The binder covers a surface made of one helix and the neighbouring strand and loops of a transport-associated protein from Planctomycetales. Two adjacent tyrosines sit at the start of this helix, followed by a mixture of polar, charged and aliphatic side chains.

The target sequence is: MQTLEVTLEERIGVAADDNPYLNGQAISLDNTSQRVVVRGVVTSYYEKQMAQETLLRIDGVESVENHLEVMRRRAR

The starting design, an 82-residue minibinder that faces this surface with its second and third helices, is: MSETEEILIKVKALKEKLKSLVENGEPLSRETYEEYKSIRGRLIELDIEFEDDEAQMELVKEGFEVLFKATNLVKKLEEQAQ

Modelled complex:
Amino acid sequence: MQTLEVTLEERIGVAADDNPYLNGQAISLDNTSQRVVVRGVVTSYYEKQMAQETLLRIDGVESVENHLEVMRRRAR
Amino acid sequence: MSETEEILIKVKALKEKLKSLVENGEPLSRETYEEYKSIRGRLIELDIEFEDDEAQMELVKEGFEVLFKATNLVKKLEEQAQ
């Protein structure tokens, strides 16, 4: 008998839609290791860290491989 | 030595401490968790400030690269405590 349950992928998708640090980023799940890989562009290391922490709060996510690129505006 | 260099030294030491706790199956103490939050907060402050010193901003980047690893280790320690 197959039970109905919210998958880890579904929980990640919901979290991404609800979070300003993840919205618009490419997120993938390695089911064999419960590792999440995130790619995209952010404007600060704060945003990069927040994206990682948000993903880590999801039950079943054991680690995050953070490939977000920081492209900040610099004042001179 | 700059404040950013001091924080980088601290976050590297913290990461090694957290790694040892994971390897030994030891709990994350309140004191170590507060240290993690303090270092995290300071790196965030340094990242937010406008910097025209490329060397300092490279140090902030390096600090966050270590912090990302420390954050994964904190998660693992929380799971081991469950």

Every structure described here, like every gain, loss or tie, is a computational estimate rather than a measurement. Each design is compared with its parent, the best design up to that point.

With K61Q in the binder's third helix, the target is predicted to be engaged about as well as by the parent. The lysine rests against target Y45, and glutamine keeps that contact while adding a hydrogen bond to the tyrosine. The extra bond brings no evident benefit, and K61 stays.

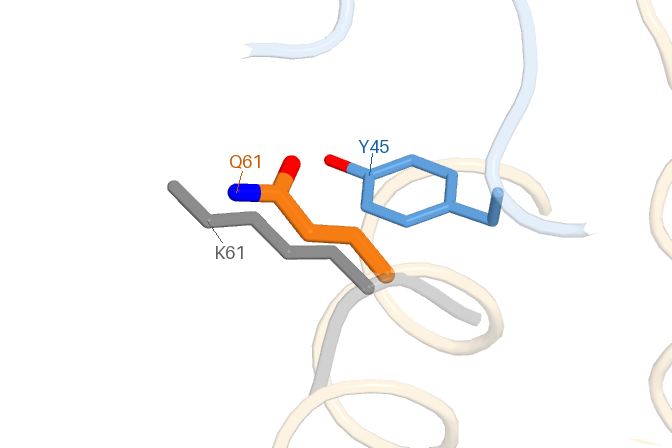
K61Q beside target Y45, with the old side chain in gray, the new one in orange and the target residue in blue. These views use one predicted model apiece and draw its polar contacts as dashes; some don't hold up in repeat predictions, and the text doesn't count them.

Modelling suggests that, upon D47A in the second helix, the binder loses much of its affinity. The aspartate hydrogen-bonds to the backbone of target Y45 and Y46, lies against Y45 and forms a salt bridge with target R72. Alanine is probably too small to replace these interactions, although the design cannot be placed reliably on the target, so its contacts are unknown.

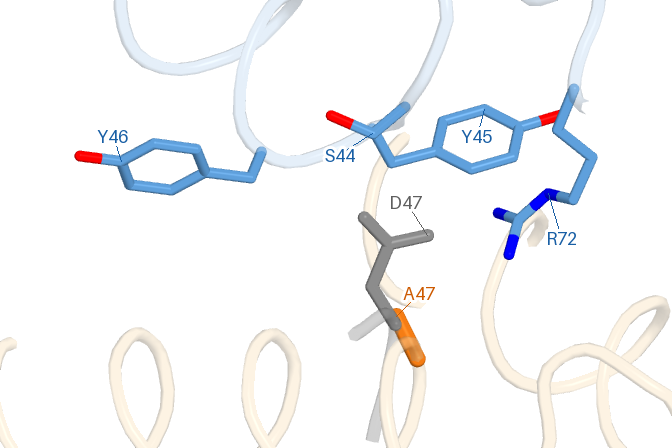
D47A laid onto the parent's pose, with target S44, Y45, Y46 and R72.

Design T71Q behaves in the model as a compromised binder. On the third helix, threonine hydrogen-bonds to target Q49; glutamine keeps this bond and also reaches target Q52 and L56. Binder K75 gains a bond to the backbone of target V61, but binder L67 loses its contact with Q49, and binder N72 its bond to Q52. The longer side chain seems to compete with its neighbours.

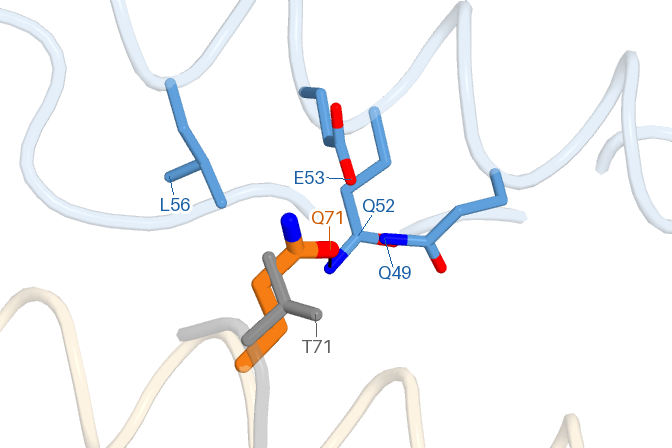
T71Q with target Q49, Q52, E53 and L56.

After I44Y in the second helix, the binder is expected to show a loss in affinity. Isoleucine touches only target Y46, whereas tyrosine extends to target Q49 and M50 as well. Wider contact need not mean better fit, and the ring may be too bulky here.

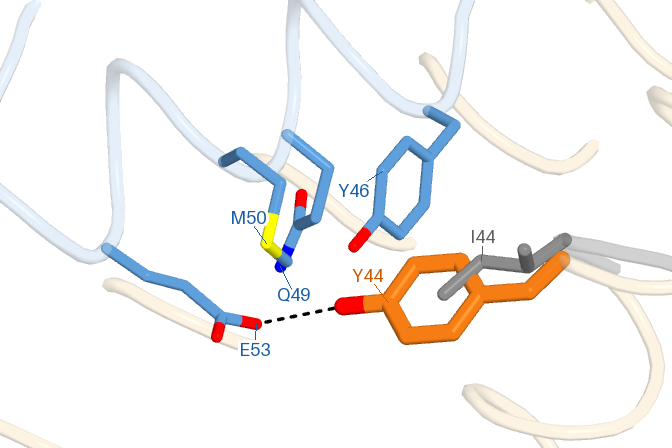
I44Y with target Y46, Q49, M50 and E53.

With D47L in place, predicted binding is about as good as the parent's. Leucine gives up the aspartate's hydrogen bonds and salt bridge but settles against target Y45 and Y46, while binder E54 takes over the pairing with target R72. Nonpolar contact and a substitute salt bridge apparently offset the loss. The parent is retained.

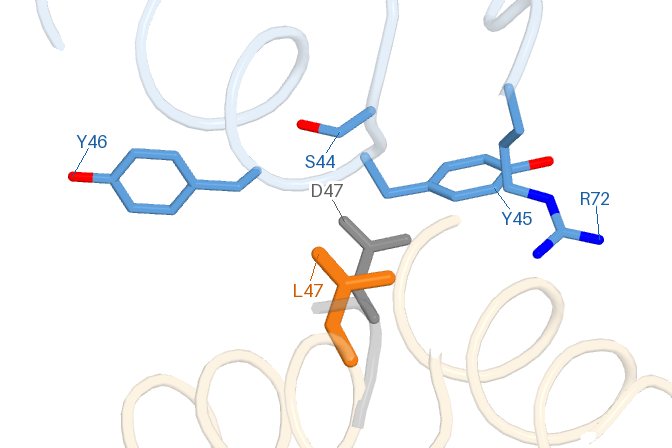
D47L with target S44, Y45, Y46 and R72.

The calculations suggest that R40D, in the second helix, costs the binder affinity. Arginine forms a salt bridge with target E53, and aspartate instead puts a negative charge near that carboxylate. The likely cause is an attraction turned into a repulsion.

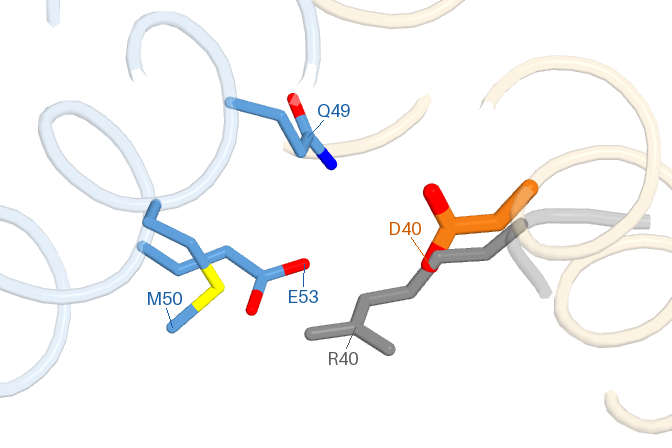
R40D with target Q49, M50 and E53.

Design F68Q is predicted to behave as an improved binder. In the third helix, phenylalanine lies across target K48, Q49 and Q52. Glutamine lies against Q52 and target N66, and the bond from the binder's backbone to Q52 persists. An amide plausibly suits these polar surroundings better than an aromatic ring. This design becomes the parent.

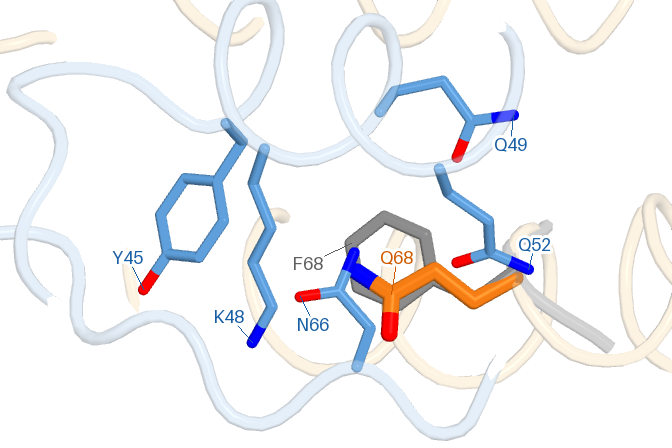
F68Q with target Y45, K48, Q49, Q52 and N66.

After Q80N, computed affinity is roughly level with that of the new parent. Neither amide, at the far end of the binder's third helix, makes lasting contact with the target, and the mutation is set aside.

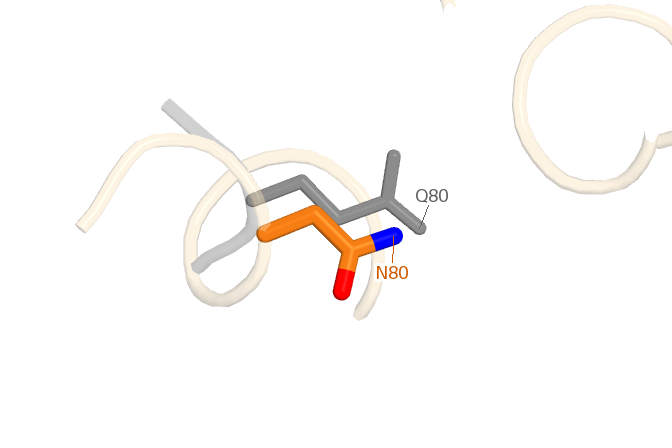
Q80N, with no target residue near enough to be drawn.

Modelling indicates that the binder loses affinity upon F64W. This third-helix phenylalanine sits against target Y45 and Q49, and tryptophan adds target Y46. However, binder D47 loses hydrogen bonds with target Y46 and R72, and binder L67 parts from Q49. The larger ring may wedge the neighbouring contacts apart.

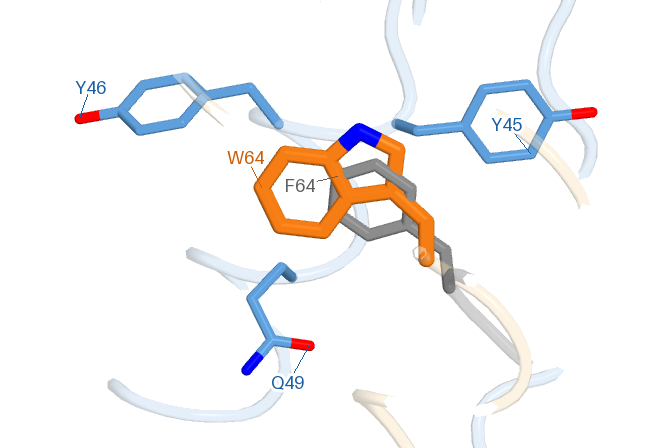
F64W with target Y45, Y46 and Q49.

Design D52S is modelled as roughly equivalent to the parent. Neither residue at this binder loop position holds a steady contact with the target. A hydrogen bond from the backbone of binder D47 to target R72 disappears at no apparent cost, and the parent stands.

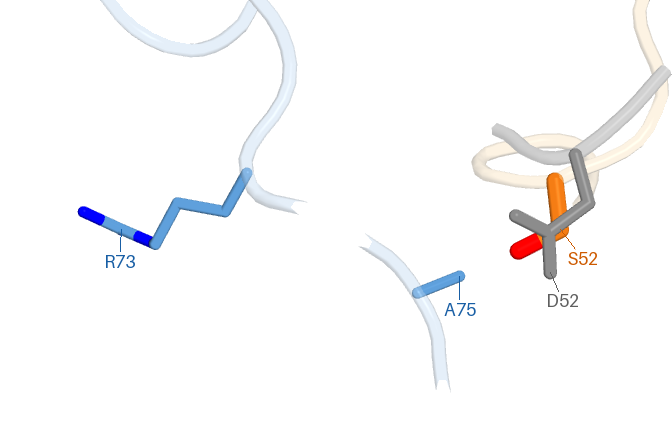
D52S with target R73 and A75.

After L67D in the third helix, a large loss in affinity is expected. Leucine presses against target Q49, whereas aspartate hydrogen-bonds to it. Binder R40 now touches Q49 too, but binder N72 loses its bond to target Q52. Drawing a carboxylate out of water probably costs more than the new bond repays.

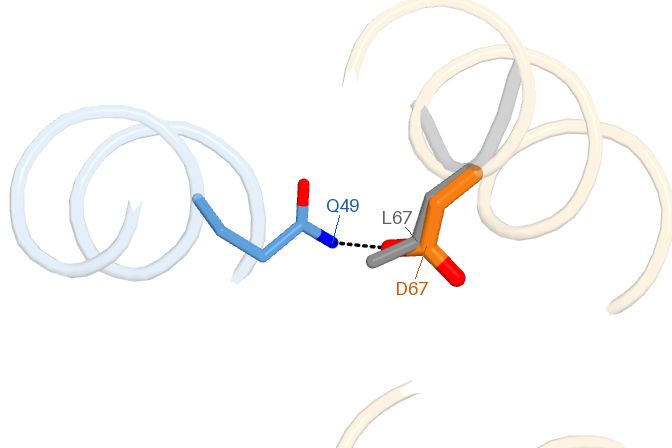
L67D with target Q49.

With D47E in place, the target is predicted to be engaged better than by the parent. Glutamate preserves the bonds to the backbone of target Y45 and Y46, still rests on Y45 and adds contact with target S44. It gives up target R72, which now bonds to the backbone of binder E51, and binder F64 gains contact with Y46. The extra methylene may let the carboxylate sit more comfortably at the start of the target helix, where backbone NH groups typically lack partners. D47E joins F68Q in the parent.

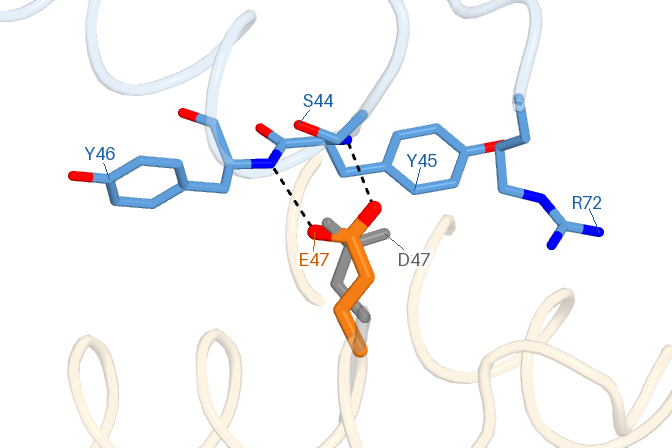
D47E with target S44, Y45, Y46 and R72.

The model suggests that the binder retains its affinity upon V60I. Neither valine nor the larger isoleucine steadily reaches the target from this third-helix position, and valine is kept.

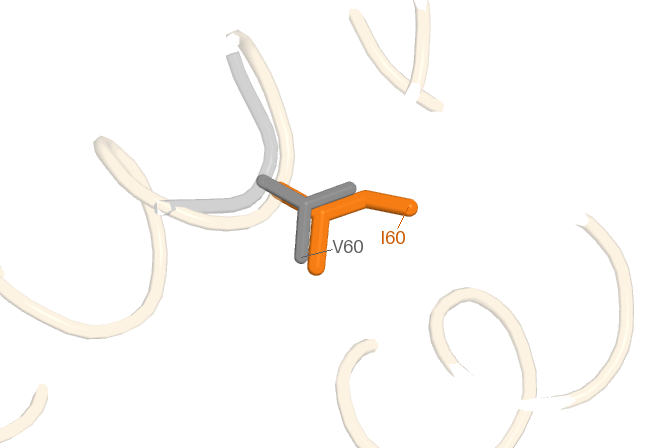
V60I, with no target residue close enough to appear.

Design I44Y, now made on the parent carrying F68Q and D47E, is predicted to be a weaker binder. Tyrosine, like isoleucine, contacts only target Y46, but the interface shifts elsewhere. Binder Y36 and T71 gain contacts with target E53, and binder K75 with target V61, while binder Q68 loses target K48 and binder N72 loses target S63 and V64. The ring's bulk may alter how the whole binder sits.

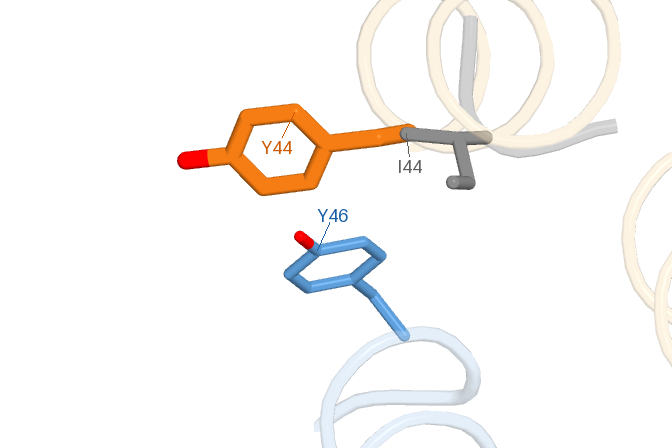
I44Y with target Y46.

After E65D in the third helix, the binder is expected to show near parity with the parent. Although E65 pairs with target K48 in the starting design, it has no persistent target contact in this parent, and neither does aspartate. The mutation is not carried forward.

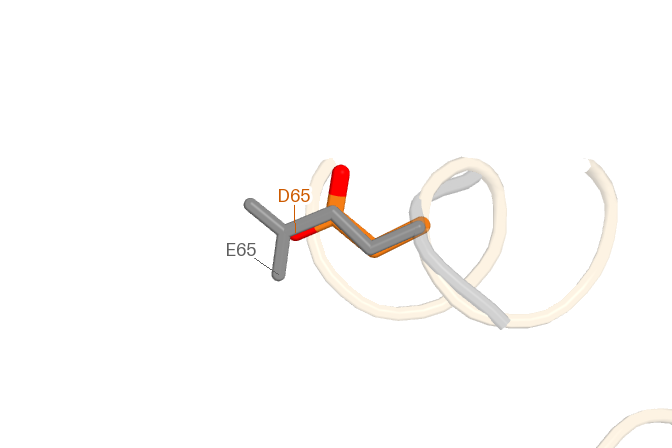
E65D, with no target residue within drawing range.

With K61R in place, the target is held about as well as by the parent in the model. Arginine leans on target Y45 as lysine does, suggesting that various long polar side chains can supply this contact. Lysine remains.

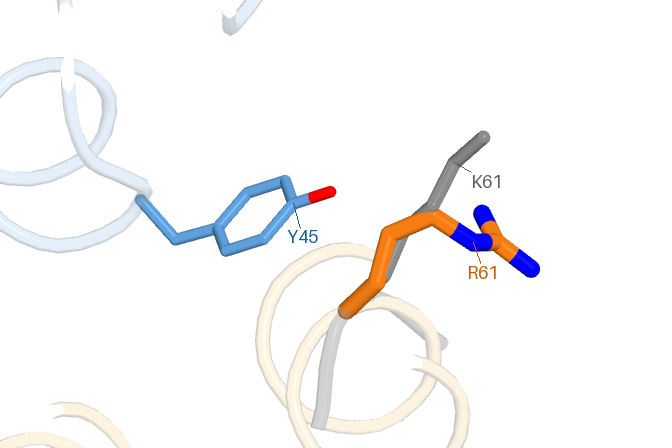
K61R with target Y45.

The best design overall combines D47E and F68Q. It is predicted to bind far better than the starting design, and its interface is modelled with confidence.

Its sequence is: MSETEEILIKVKALKEKLKSLVENGEPLSRETYEEYKSIRGRLIELEIEFEDDEAQMELVKEGFEVLQKATNLVKKLEEQAQ

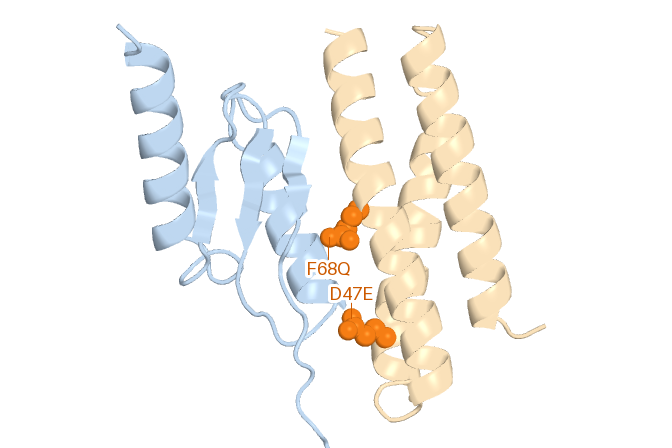
The final complex, with the target in pale blue, the binder in pale orange and the mutated side chains E47 and Q68 as orange spheres.

The predictions favor a binder that gathers around target Y45 and Y46. At binder position 47, glutamate bonded to their backbone does best, aspartate and leucine both serve, and alanine falls far short. Beside it, binder I44 and F64 provide hydrophobic contact and are preferred to the larger tyrosine and tryptophan, respectively, while position 61 accepts lysine, glutamine or arginine.

Farther along the target helix, the predictions favor a positive charge at binder position 40 opposite target E53, a nonpolar leucine at 67 and a compact threonine at 71 against target Q49, and glutamine at 68 facing target Q52 and N66. Binder N72 and K75 extend the modelled interface to the backbone of target V64 and L56, though neither is tested by mutation. The changes to avoid are a negative charge at binder position 40 or 67, truncation at 47, and added bulk at 44, 64 or 71, even where the larger side chain touches more of the target.